Designing a nanobody against a bacterial DUF4440 domain-containing protein

The nanobody covers a largely helical surface of its target, a bacterial DUF4440 domain-containing protein. Glutamines and leucines make up much of the patch, with an arginine and a tyrosine on one side and a strand with accessible backbone on the other.

Target sequence: MHSDTVKQQLIQLEQLLVQPATRLSAELLNRYLADDFYEIGASGRCFGKADVLERQPTEAPPVITQQDFECRVLADGLAQLTYRATIQRADDNSPSYSVRSSLYRFDGEKWQMVFHQGTACNPF

Starting nanobody: EVQLVESGGGLVQPGRSLTLSCAASGFTSSLRPMGWYRQAPGKQRELVAAILIGDIVYADSVKGRFTISRDNAKNSIYLQMNSLRPEDTALYYCAAFRLFPNETYWGQGTQVTVSS

Predicted starting complex, target first:
């Protein structure tokens, strides 16, 4: 598998997982989050897959911009995607800025996110 | 400007087939996730099928009966619906996921009605 193809696949998954339509689609979340998925938010709070599946929809979902993607193949079937994110909430005029890291594992059929961490950073 | 135009809906008897089409325009060059959702009266919009680079996802209720496909040259996706059942009756929406910012584009919907 060509590394540029893996990068394209993982960027697409990362972008899909922040879409409002995906967050309401249990089929997509179940397919693309590993059962052992674990997340450390930019605030330092920690979440598992059950927490993601139990999230209630919001009337005004945040606008999320993702940029500067880099992909590293760490081992056969294991890759890391890093990028910068801007999150603009509907009732807040100040966007938040963070750097993000996700780990993906290939299960023989598809890539799944196994880990995500956000770290707050200065505006960029 | 981004446009999604669905076609192919109609009234059919149970057990018959339909093919839905969605032509996308206004996207600048990248393959992006696209899919079909449906909404029956009084119900929430639900995933039917999605197509990504290297993967395809189906709702359990349509696996083995529906097939999603993509024609990259025409920037179009299709939904082949076989063995239609009355519970497949819904307004079917094409969806495309904008990558920057995180936005979902929807078509106008095409009605599929399955009844005797």
């Amino acid at each position: 598998m060509h590394s540029d193809t893996v990068k394209q696949q993982l960027i697409q998954l990362e972008q899909l997982l922040v879409q409002p339509a995906t967050r309401l689609s249990a089929e997509l979340l179940n397919r693309y989050l590993a059962d052992d998925f674990y997340e450390i938010g930019a605030s330092g709070r920690c979440f598992g897959k059950a927490d993601v599946l139990e999230r209630q929809p919001t009337e005004a979902p945040p606008v999320i911009t993702q940029q500067d993607f880099e992909c590293r193949v760490l081992a056969d079937g294991l890759a890391q995607l890093t990028y910068r994110a801007t999150i603009q909430r509907a009732d807040d005029n100040s966007p938040s800025y963070s750097v993000r890291s996700s780990l993906y594992r290939f299960d023989g059929e598809k890539w799944q996110m196994v880990f995500h961490q956000g770290t707050a950073c200065n505006p960029f | 400007e981004v446009q999604l135009v669905e076609s192919g809906g109609g009234l059919v008897q149970p057990g018959r087939s339909l093919t839905l089409s969605c032509a996308a325009s206004g996207f600048t060059s990248s393959l992006r996730p696209m899919g079909w959702y449906r909404q029956a009266p009084g119900k929430q919009r639900e995933l039917v099928a999605a197509i990504l680079i290297g993967d395809i996802v189906y709702a359990d209720s349509v696996k083995g009966r529906f097939t999603i496909s993509r024609d990259n040259a025409k920037n179009s996706i299709y939904l082949q619906m076989n063995s239609l059942r009355p519970e497949d009756t819904a307004l079917y929406y094409c969806a495309a996921f904008r990558l920057f910012p995180n936005e979902t584009y929807w078509g106008q919907g095409t009605q599929v009605t399955v009844s005797s």

All structures and outcomes here are computed predictions rather than measurements, and real binding may differ. Residues are numbered sequentially along each chain, not by an antibody scheme. Each step mutates the working design, meaning the best nanobody so far, and is compared with it.

1. Leu52Thr/Ile56Asp alters CDR2, where Leu52 lies against target Gln12 and Tyr32 and Ile56 only grazes target Arg31. The variant is predicted to bind far less strongly and is dropped. It cannot be placed reliably on the target. Losing leucine's nonpolar surface may be responsible, but so may the added charge.

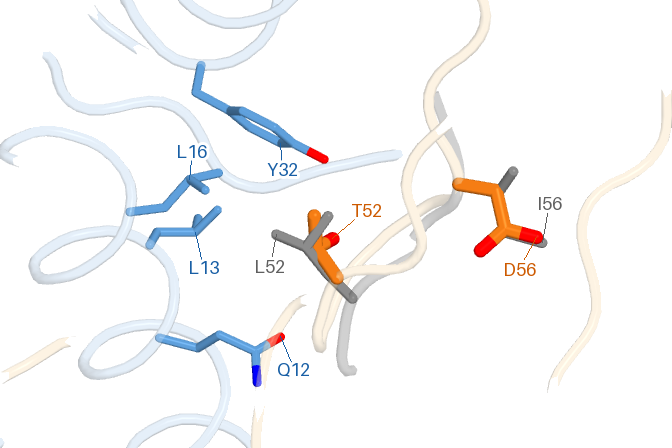
Leu52Thr/Ile56Asp is overlaid on the earlier pose, with old side chains in gray, new ones in orange and target Gln12, Leu13, Leu16 and Tyr32 in blue. The close-ups each come from a single predicted structure, whose polar contacts are dashed; a bond that most other predictions lack is treated as absent in the text.

2. Ile56Trp enlarges the side chain that brushes target Arg31. Predicted affinity stays about level with the working design, so isoleucine remains. Tryptophan also only skims Arg31, suggesting a peripheral position where bulk is tolerated but has little to grip.

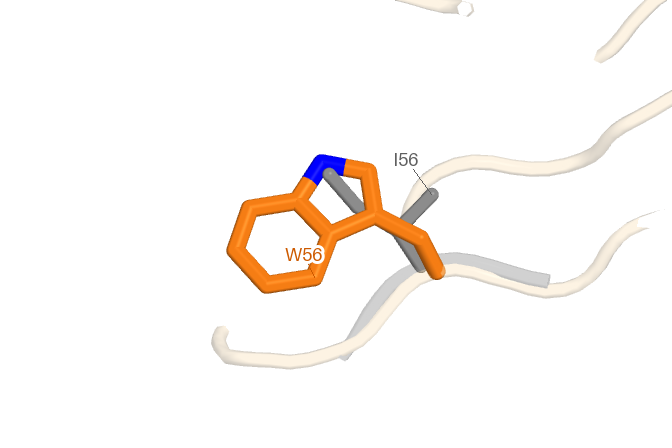
Ile56Trp is shown with no target residue near enough to draw.

3. Leu99Ile/Thr104Ile changes CDR3, where Leu99 rests on target Gln15, and Thr104 hydrogen bonds to target Gln19 and touches Ala21. With this pair, the target is expected to be held more weakly, and neither mutation is kept. The isoleucines reach the same neighbors, but Ile104 has no hydroxyl to offer Gln19. Despite new contacts elsewhere, binder Arg98 and Asn102 lose their bonds to target Gln19 and Val18, respectively. A disturbed polar network is a plausible cause, though the mutations cannot be separated.

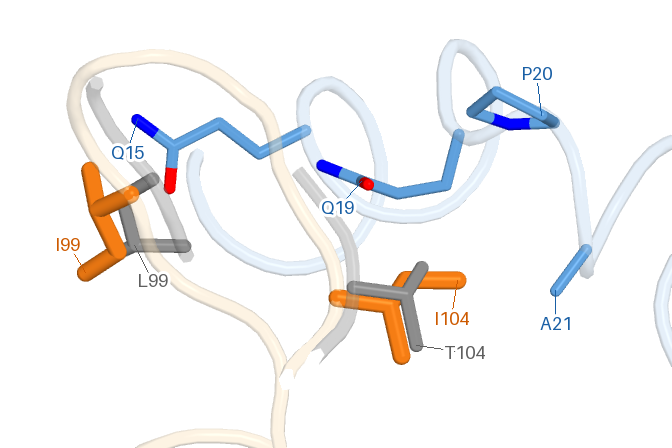
Leu99Ile/Thr104Ile appears beside target Gln15, Gln19, Pro20 and Ala21.

4. Asp55Leu replaces a CDR2 carboxylate that forms a salt bridge with target Arg31 and a hydrogen bond with Tyr32. Per the model, it is expected to lower affinity sharply, and aspartate stays. No dependable binding geometry emerges. Leucine is similar in size but can make neither interaction, which points to the importance of the polar chemistry.

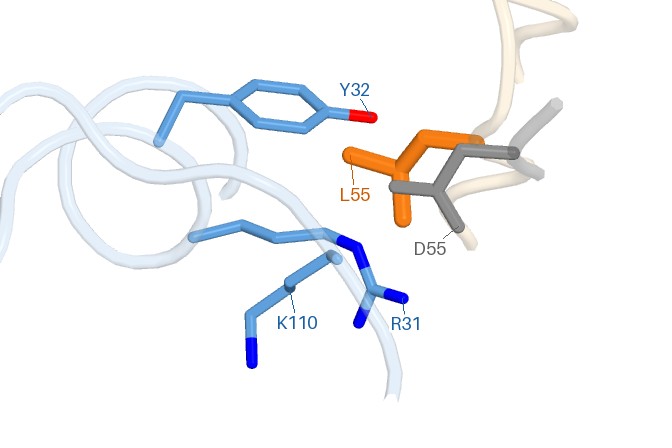
Asp55Leu is laid onto the earlier pose near target Arg31, Tyr32 and Lys110.

5. Asp55Lys/Phe100Tyr reverses the charge facing target Arg31 and Tyr32 and adds a hydroxyl to the CDR3 ring resting on target Thr65. This variant is expected to bind much less strongly and is discarded. Its placement is uncertain. Lysine would forfeit the salt bridge and could repel Arg31, although a contribution from Tyr100 cannot be excluded.

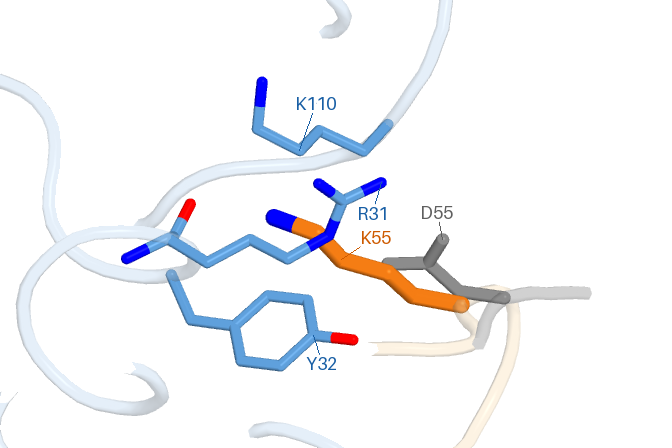
Asp55Lys is superimposed on the earlier pose beside target Arg31, Tyr32 and Lys110.

6. Asn102Ser/Glu103Lys changes adjacent CDR3 residues. Asn102 nestles against target Val18 and Ile64 and hydrogen bonds to both backbones, while the main chain of Glu103 bonds to target Gln19. Computed affinity sinks below that of the working design, which stands. Ser102 retains only a bond to the Ile64 backbone, and Lys103 hardly reaches Gln19. Serine may be too short to bridge helix and strand, but the charge reversal could also matter.

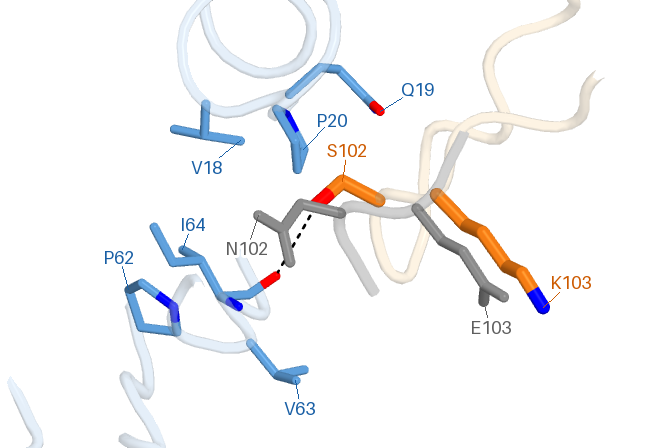
Asn102Ser/Glu103Lys is shown with target residues including Val18, Gln19, Val63 and Ile64.

7. Ile53Phe replaces a CDR2 residue that touches target Gln9 and Gln12 and bonds to Gln12 through its backbone. With phenylalanine, the target is predicted to be held more tightly, and this becomes the working design. Phe53 lies against Gln12 without the Gln9 contact or the backbone bond. Elsewhere some packing is lost, while binder Leu47 reaches target Glu27 and binder Thr104 gains a bond to the backbone of target Ala21. The local contacts do not explain the gain, which may reflect a resettling of the whole interface.

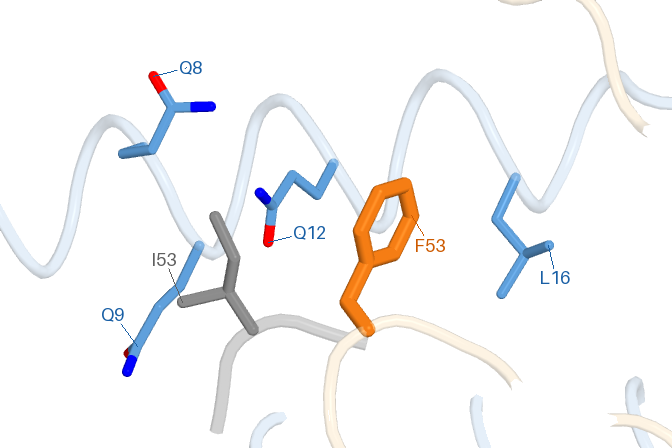
Ile53Phe appears with target Gln8, Gln9, Gln12 and Leu16.

8. Leu52Pro changes a leucine that now sits against target Leu16 and Tyr32. The model predicts that this lowers affinity, so leucine is retained. Proline touches both residues, and binder Pro33 gains contact with Leu16, but framework Leu47 loses target Leu28. Proline's shorter reach or constrained backbone may change how the nanobody sits.

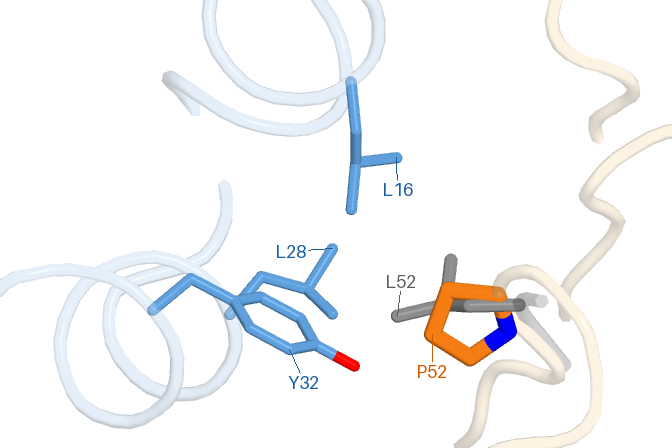
Leu52Pro is shown beside target Leu16, Leu28 and Tyr32.

9. Leu99Tyr/Glu103Gly replaces the leucine on target Gln15 and a glutamate that now only brushes target Gln19 and Val63. The variant is predicted to bind about as strongly and is not taken forward. Tyr99 keeps the Gln15 contact, and the Gly103 backbone bonds to Gln19 as binder Thr104 loses its own bond to that residue. These changes may offset each other, and the glutamate side chain looks dispensable.

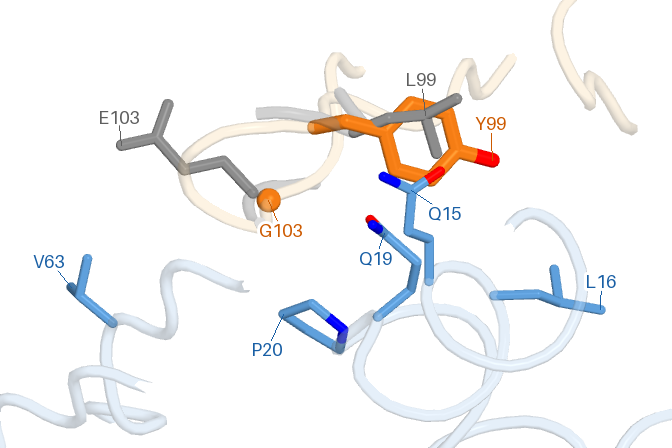
Leu99Tyr/Glu103Gly appears among target Gln15, Leu16, Gln19, Pro20 and Val63.

10. Leu52Val shortens the side chain lying against target Leu16 and Tyr32. Modelled affinity falls below that of the working design, and the mutation is dropped. Valine keeps both neighbors, yet binder Leu47 again loses target Leu28. Since valine and proline behave alike, leucine's length and shape seem a better explanation than backbone constraint alone.

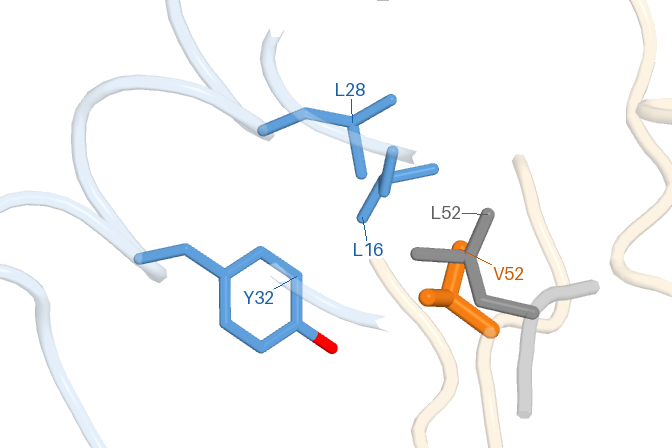
Leu52Val is drawn with target Leu16, Leu28 and Tyr32.

11. Asp55Tyr/Arg98Thr replaces the acidic partner of target Arg31 and Tyr32, along with a CDR3 arginine whose backbone bonds to target Gln19. Were the pair adopted, the predicted hold on the target would be far weaker, so it is set aside. The model finds no trustworthy arrangement. Loss of the salt bridge is a likely contributor, though this step does not isolate it.

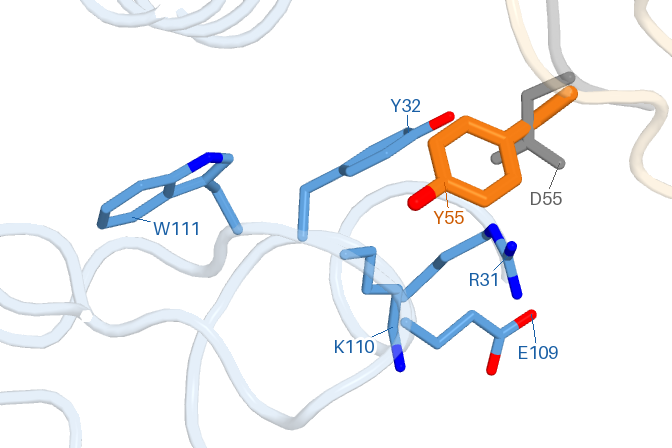
Asp55Tyr is overlaid on the earlier pose near target Arg31, Tyr32, Glu109, Lys110 and Trp111.

12. Ala50Val/Asn102Trp enlarges both a CDR2 alanine with no consistent target contact and the asparagine against target Val18 and Ile64. Per the model, the pair is expected to lower affinity greatly, and neither is kept. The complex is too uncertain to read contacts from. Tryptophan may not fit between helix and strand, or valine may disturb the nanobody's own packing.

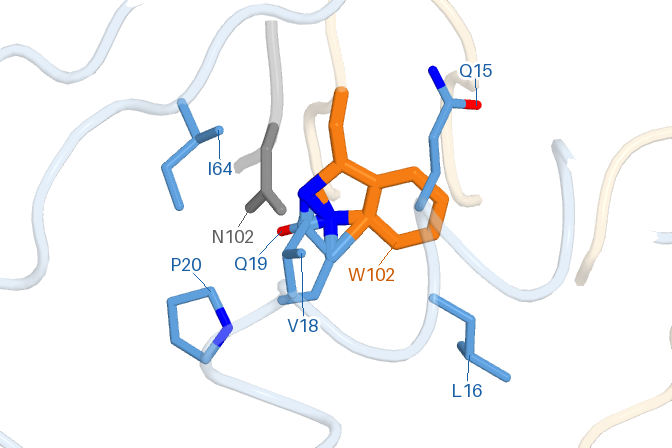
Asn102Trp is shown among target residues including Gln15, Val18, Gln19 and Ile64.

13. Asp55Tyr, now alone, exchanges the carboxylate bonded to target Arg31 and Tyr32 for a phenol. The variant is predicted to bind far less strongly, and aspartate stays. Again there is no reliable placement, so this mutation suffices for a large loss without Arg98Thr. Every replacement tried here removes the negative charge, which is probably what this site needs.

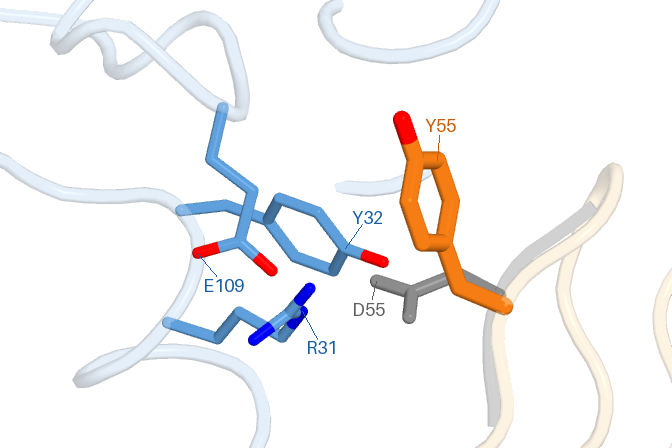
Asp55Tyr is laid onto the earlier pose beside target Arg31, Tyr32 and Glu109.

14. Thr104Ala trims a residue that hydrogen bonds to target Gln19 and the Ala21 backbone while also leaning on Ala21. Predicted affinity sinks far below that of the working design, which keeps threonine. Ala104 makes only a backbone bond to Gln19, and framework Trp106 loses target Leu24, although other contacts appear. Threonine seems to supply both a hydroxyl and useful bulk, consistent with the milder loss in the earlier pair containing Ile104.

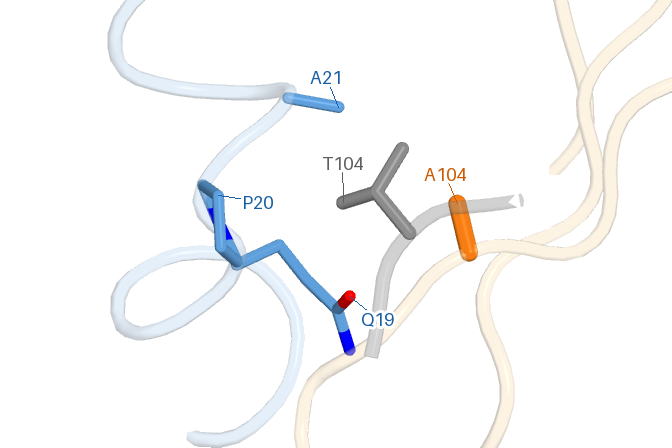
Thr104Ala appears beside target Gln19, Pro20 and Ala21.

15. Phe97Met/Phe100Pro replaces two CDR3 rings, the first against target Leu16, Gln19 and Ala21 and the second against target Thr65. With both mutations, the target is expected to be held more tightly, and this becomes the working design. Met97 keeps Leu16 and Gln19, Pro100 has no persistent target contact, and binder Leu99 now reaches Gln19. Flexible methionine may fit more easily, or proline may steady the loop, but the contacts do not establish either explanation.

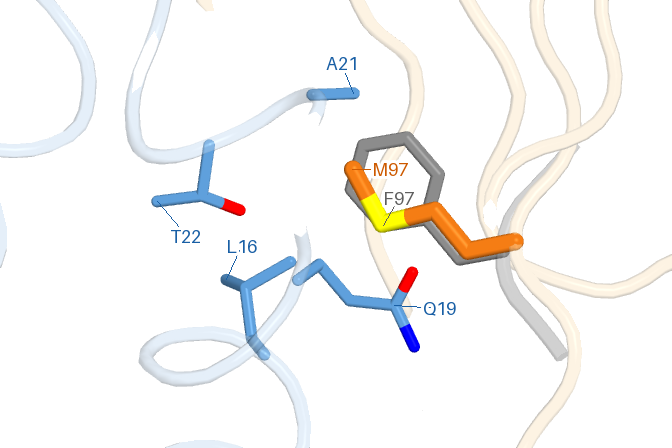
Phe97Met is shown with target Leu16, Gln19, Ala21 and Thr22.

16. Asn102Asp puts an acid in place of the amide that touches target Val18, Val63 and Ile64 and bonds to the backbones of Val18 and Ile64. The model predicts a steep drop in affinity, so asparagine is kept. The variant has no well-defined position on the target. Aspartate has nearly the same shape, but its side chain cannot donate hydrogen bonds, and burying its charge near backbone carbonyls is probably costly.

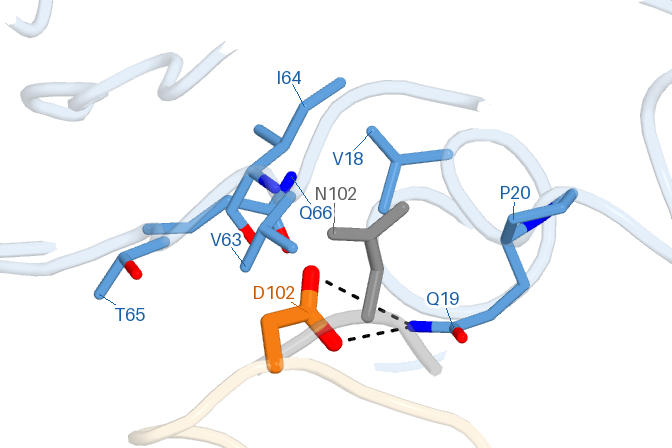
Asn102Asp is superimposed on the earlier pose among target residues including Val18, Gln19, Val63 and Ile64.

17. Leu52Pro/Asn102Val changes the leucine on target Leu16 and Tyr32 and the asparagine bridging target Val18 and Ile64. The variant is predicted to bind less strongly and is not adopted. Pro52 touches only Tyr32, and binder Leu47 again loses target Leu28. Val102 rests on target Gln15, Val18 and Gln19 without hydrogen bonds. Both mutations may contribute, but proline was already unfavorable alone, so valine's share is unclear.

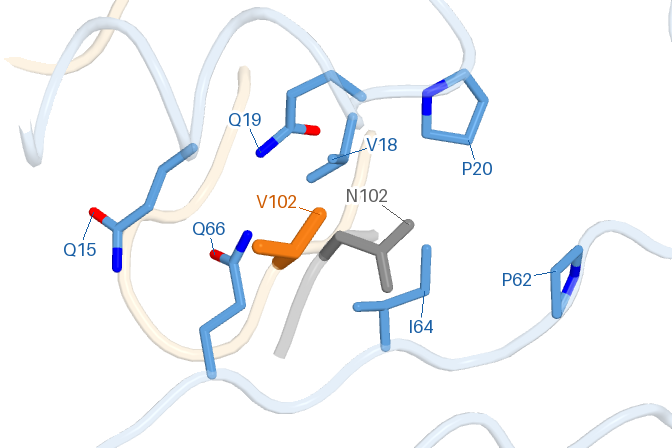
Asn102Val appears with target residues including Gln15, Val18, Gln19 and Ile64.

The best design is the one from step 15, carrying Ile53Phe/Phe97Met/Phe100Pro. It is predicted to bind far better than the starting nanobody, with moderate confidence in the modelled interface.

Final nanobody: EVQLVESGGGLVQPGRSLTLSCAASGFTSSLRPMGWYRQAPGKQRELVAAILFGDIVYADSVKGRFTISRDNAKNSIYLQMNSLRPEDTALYYCAAMRLPPNETYWGQGTQVTVSS

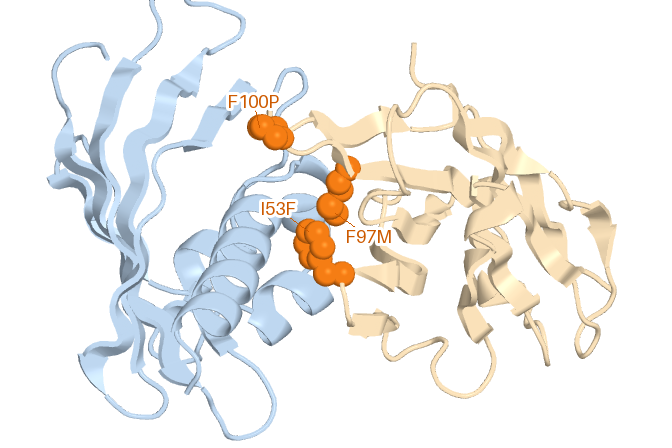
The final complex shows the target in pale blue and the binder in pale orange, with side chains that differ from the start as orange spheres.

The predictions favor a binder with three polar anchors. Asp55 supplies a negative charge for target Arg31 and an acceptor for Tyr32. Asn102 offers a neutral amide to the backbones of target Val18 and Ile64. Thr104 brings a hydroxyl and a compact branch to target Gln19 and Ala21.

Around these anchors, the model prefers nonpolar packing, with a full-length leucine at binder position 52 against target Leu16 and Tyr32, and phenylalanine at 53 against target Gln12. Binder Met97 and Pro100 are favored as a pair. Framework Tyr37, Leu47 and Trp106 extend the contact over target Ala21, Leu24, Ser25 and Leu28, though they are untested. Binder position 56 appears tolerant of bulk, and 99 and 103 accept at least one joint change.

The predictions argue against removing the acid at binder position 55, introducing one at 102, shortening the leucine at 52 or trimming the threonine at 104.